Editing a nanobody against a bacterial MazG domain

The starting design is a 118-residue nanobody that sits against a largely helical surface of a bacterial MazG nucleotide pyrophosphohydrolase domain. The structures and all effects on binding described here come from computation, with no experiment behind them.

Target sequence: MEQLLEKVRLLHIQNDFKNNGGEDKYFRMALLMEELGEICDALTKQKPNFKEEHADLLILLLGNCVAYDIDIIKLTSEKLDRLLKMKARTDGNGHSRLITELEEKE

Starting nanobody: QVKLEESGGGLVQAGGSLRLSCAASGRSFSKRNLGWFRQTPGKERELVAAIASVGGITHYADSVKGRFTISRDNAKSTVYLQMNSLKPEDTAVYYCAADRKFGIFAYWGPGTQVTVSS

The predicted pose of the binder on its target:
Amino acid sequence: MEQLLEKVRLLHIQNDFKNNGGEDKYFRMALLMEELGEICDALTKQKPNFKEEHADLLILLLGNCVAYDIDIIKLTSEKLDRLLKMKARTDGNGHSRLITELEEKE
Amino acid sequence: QVKLEESGGGLVQAGGSLRLSCAASGRSFSKRNLGWFRQTPGKERELVAAIASVGGITHYADSVKGRFTISRDNAKSTVYLQMNSLKPEDTAVYYCAADRKFGIFAYWGPGTQVTVSS
């Protein structure tokens, strides 16, 4: 993960995103929305690029992390650690739902 | 491939207005992020304005904010730059651009000269 973040940081520097709007929060949300749409399009039309479109979305999200100083490795690791401690709970119809003992509110 | 061609440049007095147009040909215009850049001799191109493919999201350089407006018409495959309250400092060659991906602008028009006299 750290090697990917470094490559993304270099991409942002090479394209001067800090100074040309390439790190604008609203602009980057539009980029993510478009790329998610490309994944959906590849799925519904059975395009051969379905897997590559996931890499594109990850590159864009890692771009947010470098632009906005998000420690994504720490945040994601801590969240996964909590999720891995959750107990599966079945409803009366046999469907499983994940709940956290610390986050059980609604 | 995308081919871009600007029009609407010219000579205008300070305080005046111009509207630049950029006609695009090629596929996927509606999915591309578009921008206007400008360049003076001996300097690198600088972003003036950008418009996203989704949500109508725009970004402007601080030097033009409030004076310039970028817009797009996907049905006509055209991007516009409305330039109001022009200053001599706005004198430059203006380039229309489209991204390949991720807001990385890779397709460029030949440019149109805008000259603002005092």
């Amino acid at each position: 993960m750290e090697q990917l973040l470094e490559k993304v940081r270099l991409l942002h520097i090479q394209n001067d995103f800090k100074n040309n709007g390439g790190e604008d929060k609203y602009f980057r949300m539009a980029l993510l929305m478009e790329e998610l749409g490309e994944i959906c399009d590849a799925l519904t039309k059975q395009k051969p690029n379905f897997k590559e479109e996931h890499a594109d979305l990850l590159i864009l999200l890692l771009g947010n992390c470098v632009a906005y100083d998000i420690d994504i490795i720490k945040l994601t690791s801590e969240k996964l650690d909590r999720l891995l401690k959750m107990k599966a709970r079945t409803d009366g119809n046999g469907h499983s739902r994940l709940i956290t003992e610390l986050e059980e509110k609604e | 491939q995308v081919k871009l061609e600007e029009s609407g440049g010219g000579l205008v007095q300070a305080g005046g207005s111009l509207r630049l147009s950029c006609a695009a040909s090629g596929r996927s215009f509606s999915k591309r992020n578009l921008g206007w850049f400008r360049q003076t001799p001996g300097k690198e191109r600088e972003l003036v304005a950008a418009i996203a493919s989704v949500g109508g999201i725009t970004h402007y350089a601080d030097s033009v904010k409030g004076r310039f407006t970028i817009s797009r018409d996907n049905a006509k495959s055209t991007v516009y730059l409305q330039m109001n309250s022009l200053k001599p400092e706005d004198t430059a060659v203006y380039y229309c651009a489209a991204d390949r991906k991720f807001g990385i602008f890779a397709y460029w028009g030949p440019g149109t000269q805008v000259t603002v006299s005092s």

Numbering runs sequentially along each chain rather than following an antibody scheme. In CDR1, K31 forms a salt bridge with target E38, and N33 rests on target F27. Framework L47 meets target N20. In CDR2, A52 lies on target F27, V54 on M33 and E34, I57 on Y26 and A30, and H59 on G21. In CDR3, K101 pairs with target E53 and D56, F102 lies against D56, I59 and L60, and I104 covers L11, N15 and F17.

Every edit is made in the nanobody, and each step is compared with the parent sequence, the best design up to that point.

As a variant of the parent sequence, A52I with K101D is a weaker predicted binder. In the parent, A52 touches target F27 and K101 pairs with E53 and D56, but the variant cannot be placed reliably. Isoleucine may crowd F27, and aspartate would bring negative charge to an acidic patch, though the two effects cannot be separated.

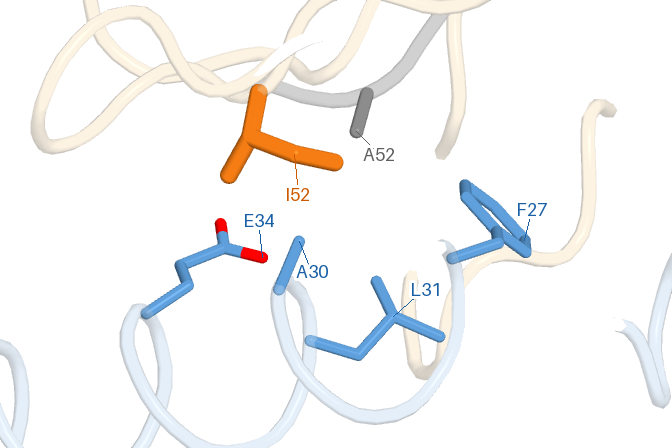
A52I beside target F27, A30, L31 and E34, with the old side chain gray, the new one orange and target residues blue. Dashes in these pictures mark polar contacts in a single prediction; the text goes by what most predictions agree on, which may be fewer bonds.

The next step evaluates I104L, which is predicted to bind more weakly than the parent. Isoleucine fits against target L11, N15 and F17, while leucine yields no dependable model of the complex. The two are equal in size and similarly hydrophobic, so the position of the branch may matter.

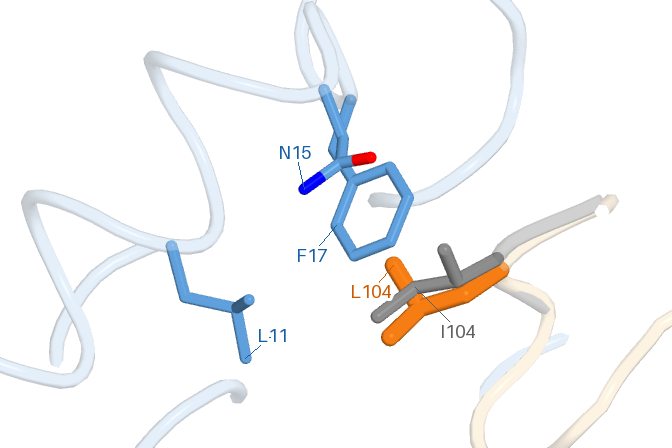
I104L with target L11, N15 and F17.

With S53H and F102V together, the modelled grip on the target loosens. In CDR2, S53 only grazes target E34, whereas F102 lies on D56, I59 and L60. The variant's placement is uncertain. Valine probably cannot reach as far as the ring, but the larger histidine could also be responsible.

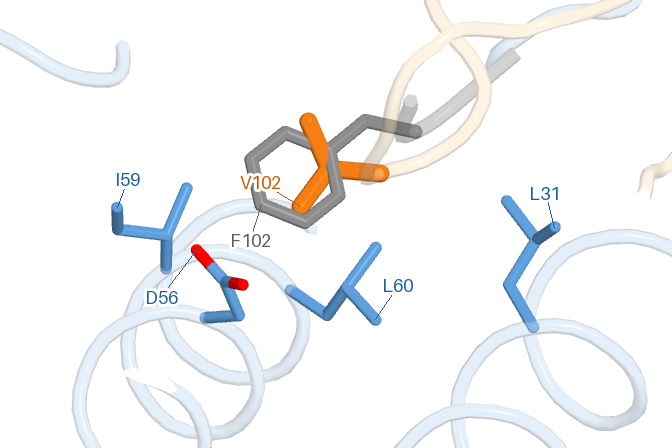
F102V with target L31, D56, I59 and L60.

Here I57V raises predicted binding. Isoleucine contacts target Y26 and A30, and the shorter valine keeps both and adds F27. Elsewhere, K101 gains a salt bridge to target E35. Trimming one carbon may let the nanobody settle differently against the helix. I57V is carried forward.

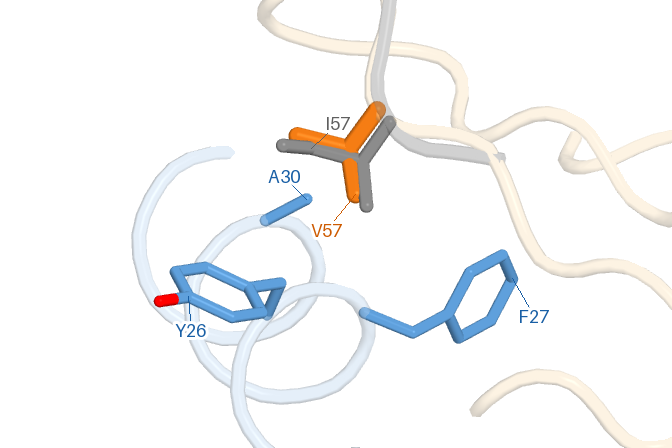
I57V with target Y26, F27 and A30.

For I104Q, predicted binding goes down. The isoleucine's contacts with target L11, N15 and F17 give way to an unresolved binding mode. Although N15 is polar, an amide is probably a poor partner for the leucine and phenylalanine beside it.

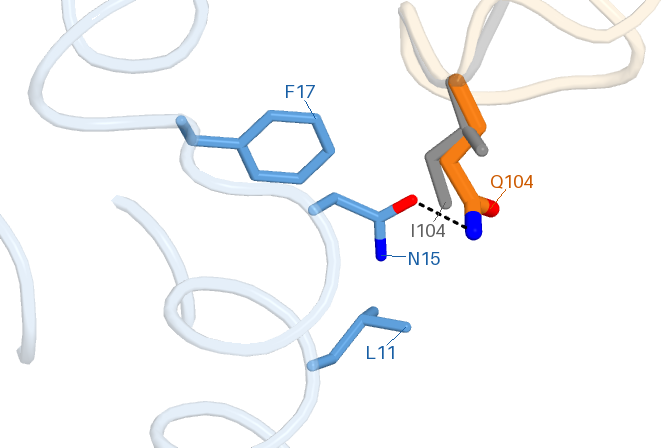
I104Q with target L11, N15 and F17.

Toward this target, the I104Y variant is a far worse predicted binder than the parent. No trustworthy complex emerges to show how tyrosine meets target L11, N15 and F17. The ring offers plenty of nonpolar surface, but may be too large for the space isoleucine occupies.

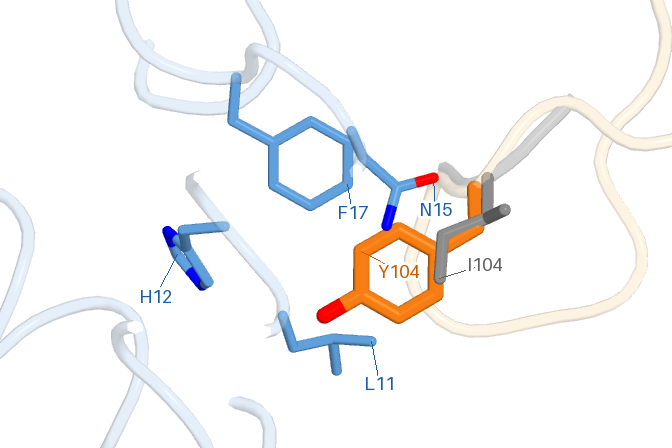
I104Y with target L11, H12, N15 and F17.

As a variant of the parent sequence, N33S is predicted to be about equally effective. Asparagine and serine both rest against target F27, which suggests that this CDR1 contact does not need the amide. The parent keeps N33.

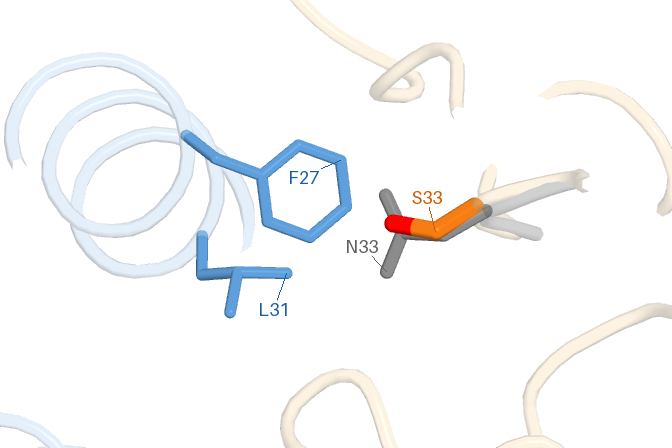
N33S with target F27 and L31.

The following step evaluates A52L, which is expected to bind far more weakly than the parent. Alanine's methyl group sits against target F27, and with leucine the nanobody finds no convincing position. There seems to be little spare room here, a reading that also fits the earlier variant containing A52I.

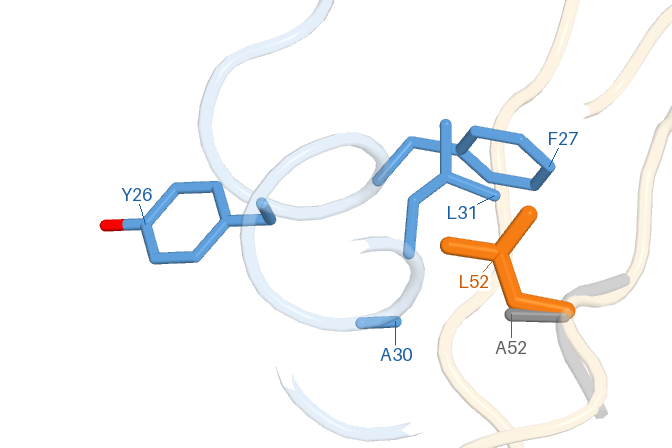
A52L, laid onto the earlier design's pose, with target Y26, F27, A30 and L31.

The predicted grip of the G103L variant tightens. This CDR3 glycine merely brushes target F17 and L31, while leucine lies on G21 and F27 and makes a backbone hydrogen bond to N20. H59 also gains a hydrogen bond to target D24, though I104 loses L11. The new side chain probably fills space that glycine leaves empty. G103L joins the parent sequence.

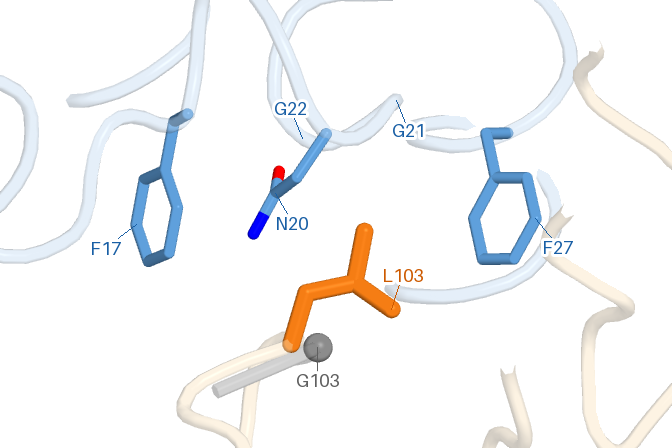
G103L with target F17, N20, G21, G22 and F27.

Here D99E sharply lowers predicted binding. In CDR3, D99 has no lasting contact with the target, and the glutamate variant cannot be positioned with confidence. The contacts do not explain the drop.

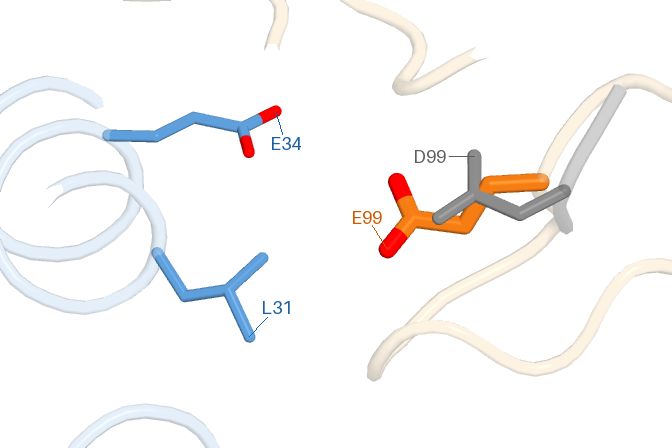
D99E with target L31 and E34.

With K101Y, computed binding goes down. Lysine forms salt bridges with target E35, E53 and D56, whereas tyrosine holds no consistent contact. Its neighbours also give ground, with F102 losing target I59 and L103 losing G21. The positive charge appears to help hold CDR3 against the acidic patch.

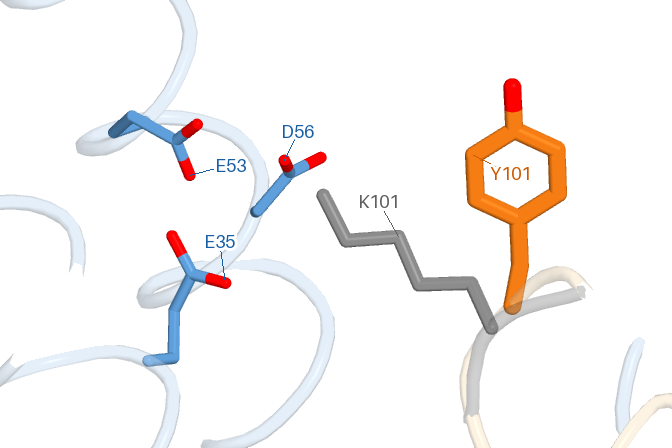
K101Y with target E35, E53 and D56.

The variant combining H59D and I104N is a much worse predicted binder than the parent. H59 touches target G21 and F27 and hydrogen-bonds to D24, while I104 covers N15 and F17. The variant has no reliable modelled arrangement. Aspartate could repel D24, and asparagine gives up a hydrophobic contact, so either edit or both may be at fault.

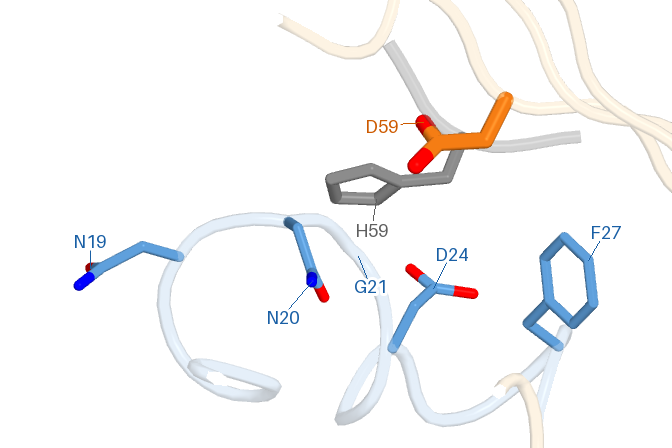
H59D with target N19, N20, G21, D24 and F27.

As a variant of the parent sequence, L103F is about as effective in the prediction. Phenylalanine keeps leucine's contacts with target G21 and F27 and spreads onto F17, N20 and G22, and I104 regains L11. However, the backbone hydrogen bond to N20 is absent, and K101 loses its salt bridges to E35 and E53. Gains and losses may cancel, and leucine stays.

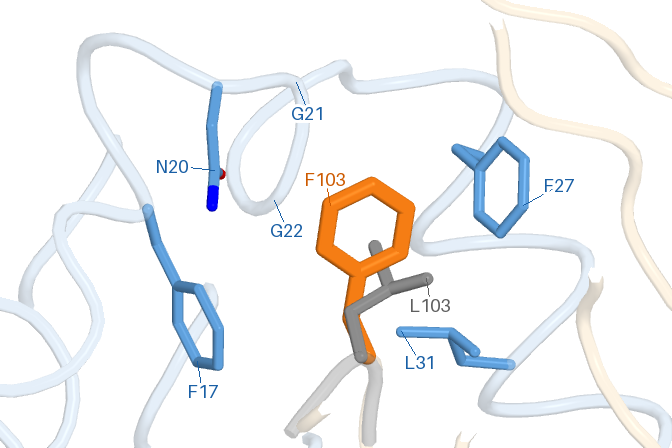
L103F with target F17, N20, G21, G22, F27 and L31.

The next step evaluates G55L with L103Y, a pair predicted to bind more strongly than the parent. In CDR2, G55 has no stable contact, while leucine reaches target A30 and M33. Y103 extends leucine's footprint from target G21 and F27 to F17, N20 and G22, and hydrogen-bonds to the N20 backbone. I104 recovers L11. The added hydrophobic contact and the hydrogen-bonding tyrosine could each help, but neither is tested alone. Both edits are carried forward.

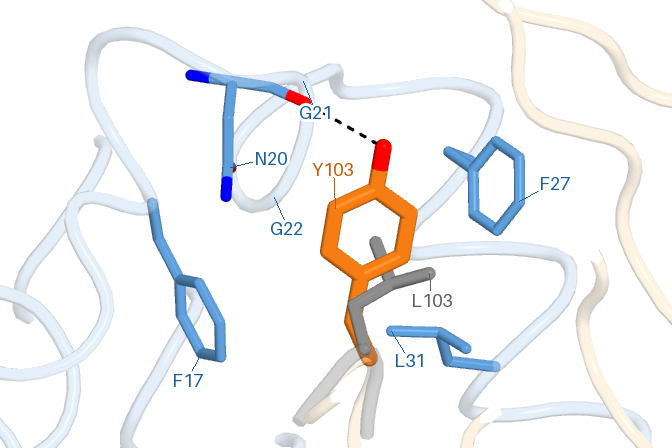
L103Y with target F17, N20, G21, G22, F27 and L31.

The modelled grip of the A106D variant neither tightens nor loosens appreciably. Neither residue engages the target from this CDR3 position, so the new charge probably lies too far away to matter. Alanine remains.

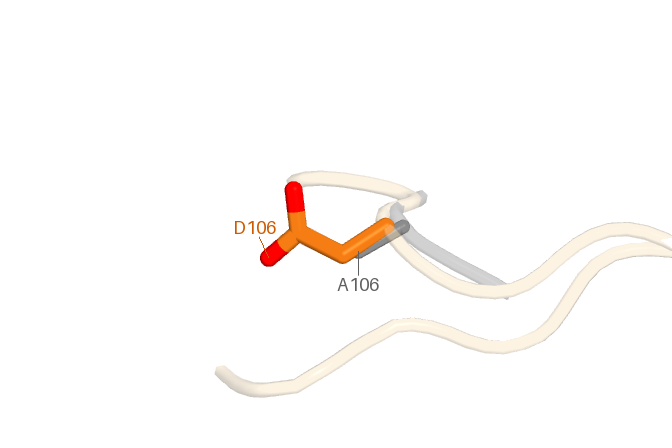
A106D, with no target residue close enough to be drawn.

Here T58I with F102G greatly lowers predicted binding. In CDR2, T58 only skims target F27, while F102 covers D56, I59 and L60. Where the variant sits is unclear. Glycine removes the ring and makes the loop more flexible, a plausible cause, but T58I may contribute as well.

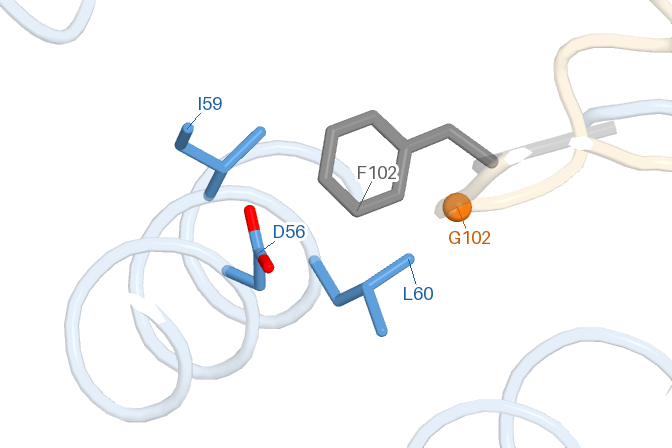
F102G with target D56, I59 and L60.

For F105W, predicted binding stays about where it is. Neither ring makes persistent contact with the target, so enlarging this CDR3 side chain appears to add nothing to the interface. The parent retains F105.

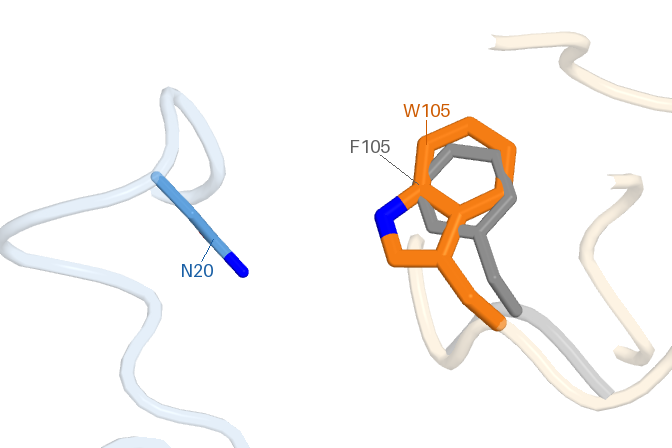
F105W with target N20.

Made again on the current parent, D99E gives about as good a predicted binder as that parent. Aspartate has no regular target contact, while glutamate brings its negative charge close to target E34. K31 loses its salt bridge to E38 but also its unfavorable closeness to K47, and L55 loses A30. The earlier sharp drop does not recur now that L55 and Y103 are present, so the effect may depend on the surrounding sequence. D99 stays.

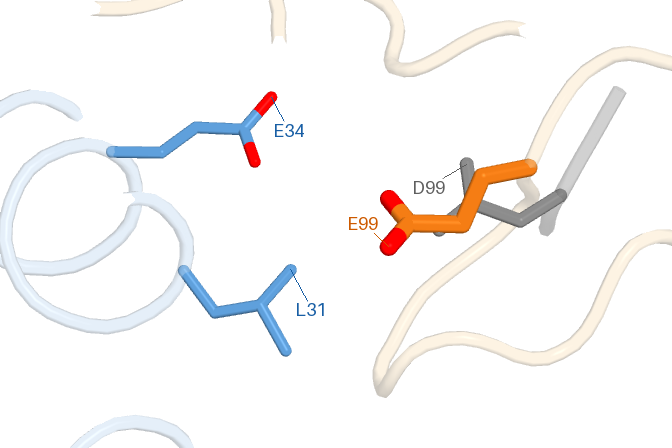
D99E with target L31 and E34.

As a variant of the parent sequence, the reversion V57I is predicted to be about equally effective. Both side chains now contact target Y26, F27 and A30. Valine's earlier advantage therefore seems specific to the sequence it was made in. V57 is kept.

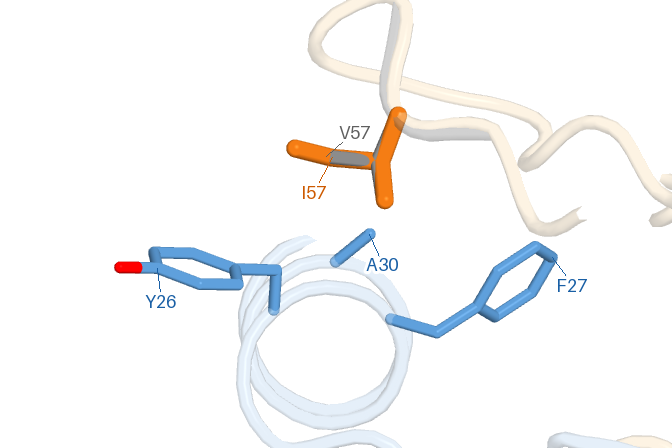
V57I with target Y26, F27 and A30.

The best design overall carries G55L, I57V and G103Y relative to the start, the last reached by way of leucine. It is predicted to bind far better than the starting nanobody, and its interface is modelled with confidence.

Final nanobody: QVKLEESGGGLVQAGGSLRLSCAASGRSFSKRNLGWFRQTPGKERELVAAIASVLGVTHYADSVKGRFTISRDNAKSTVYLQMNSLKPEDTAVYYCAADRKFYIFAYWGPGTQVTVSS

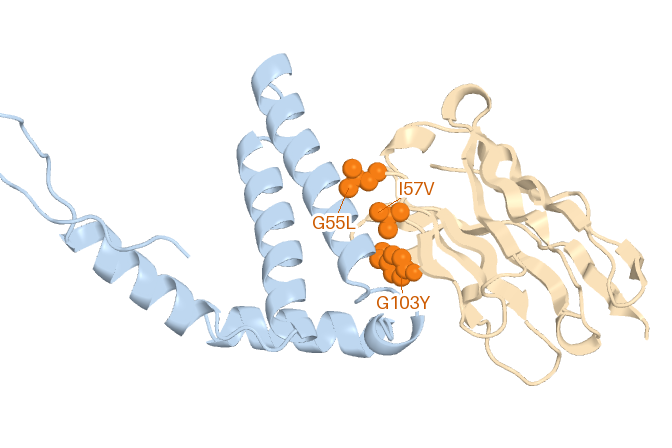
The whole final complex, with the target pale blue, the nanobody pale orange and side chains that differ from the start as orange spheres.

The predictions favor a binder that surrounds target F27 and covers the adjoining helix at Y26, A30 and M33. That means a small residue at nanobody position 52 and aliphatic side chains at 54, 55 and 57, with valine or isoleucine serving at 57 in the final setting. Position 33 accepts asparagine or serine. At 103, the models prefer a substantial side chain that reaches target F27 and the loop at G21. Leucine improves on glycine, phenylalanine matches leucine, and tyrosine, hydrogen-bonded to the N20 backbone, appears in the best design alongside L55.

The rest of CDR3 is predicted to do best with lysine at 101 facing target E53 and D56, phenylalanine at 102 against I59 and L60, and isoleucine at 104 against L11, N15 and F17. The evidence for 102 comes only from paired edits. K31 retains its salt bridge to target E38, though it is never varied. The predictions argue against bulk at 52, removing the positive charge at 101, shrinking 102, and any of the tested replacements at 104, even leucine. Lengthening D99 is at best neutral, and the edits at 105 and 106, which do not engage the target, bring no predicted gain.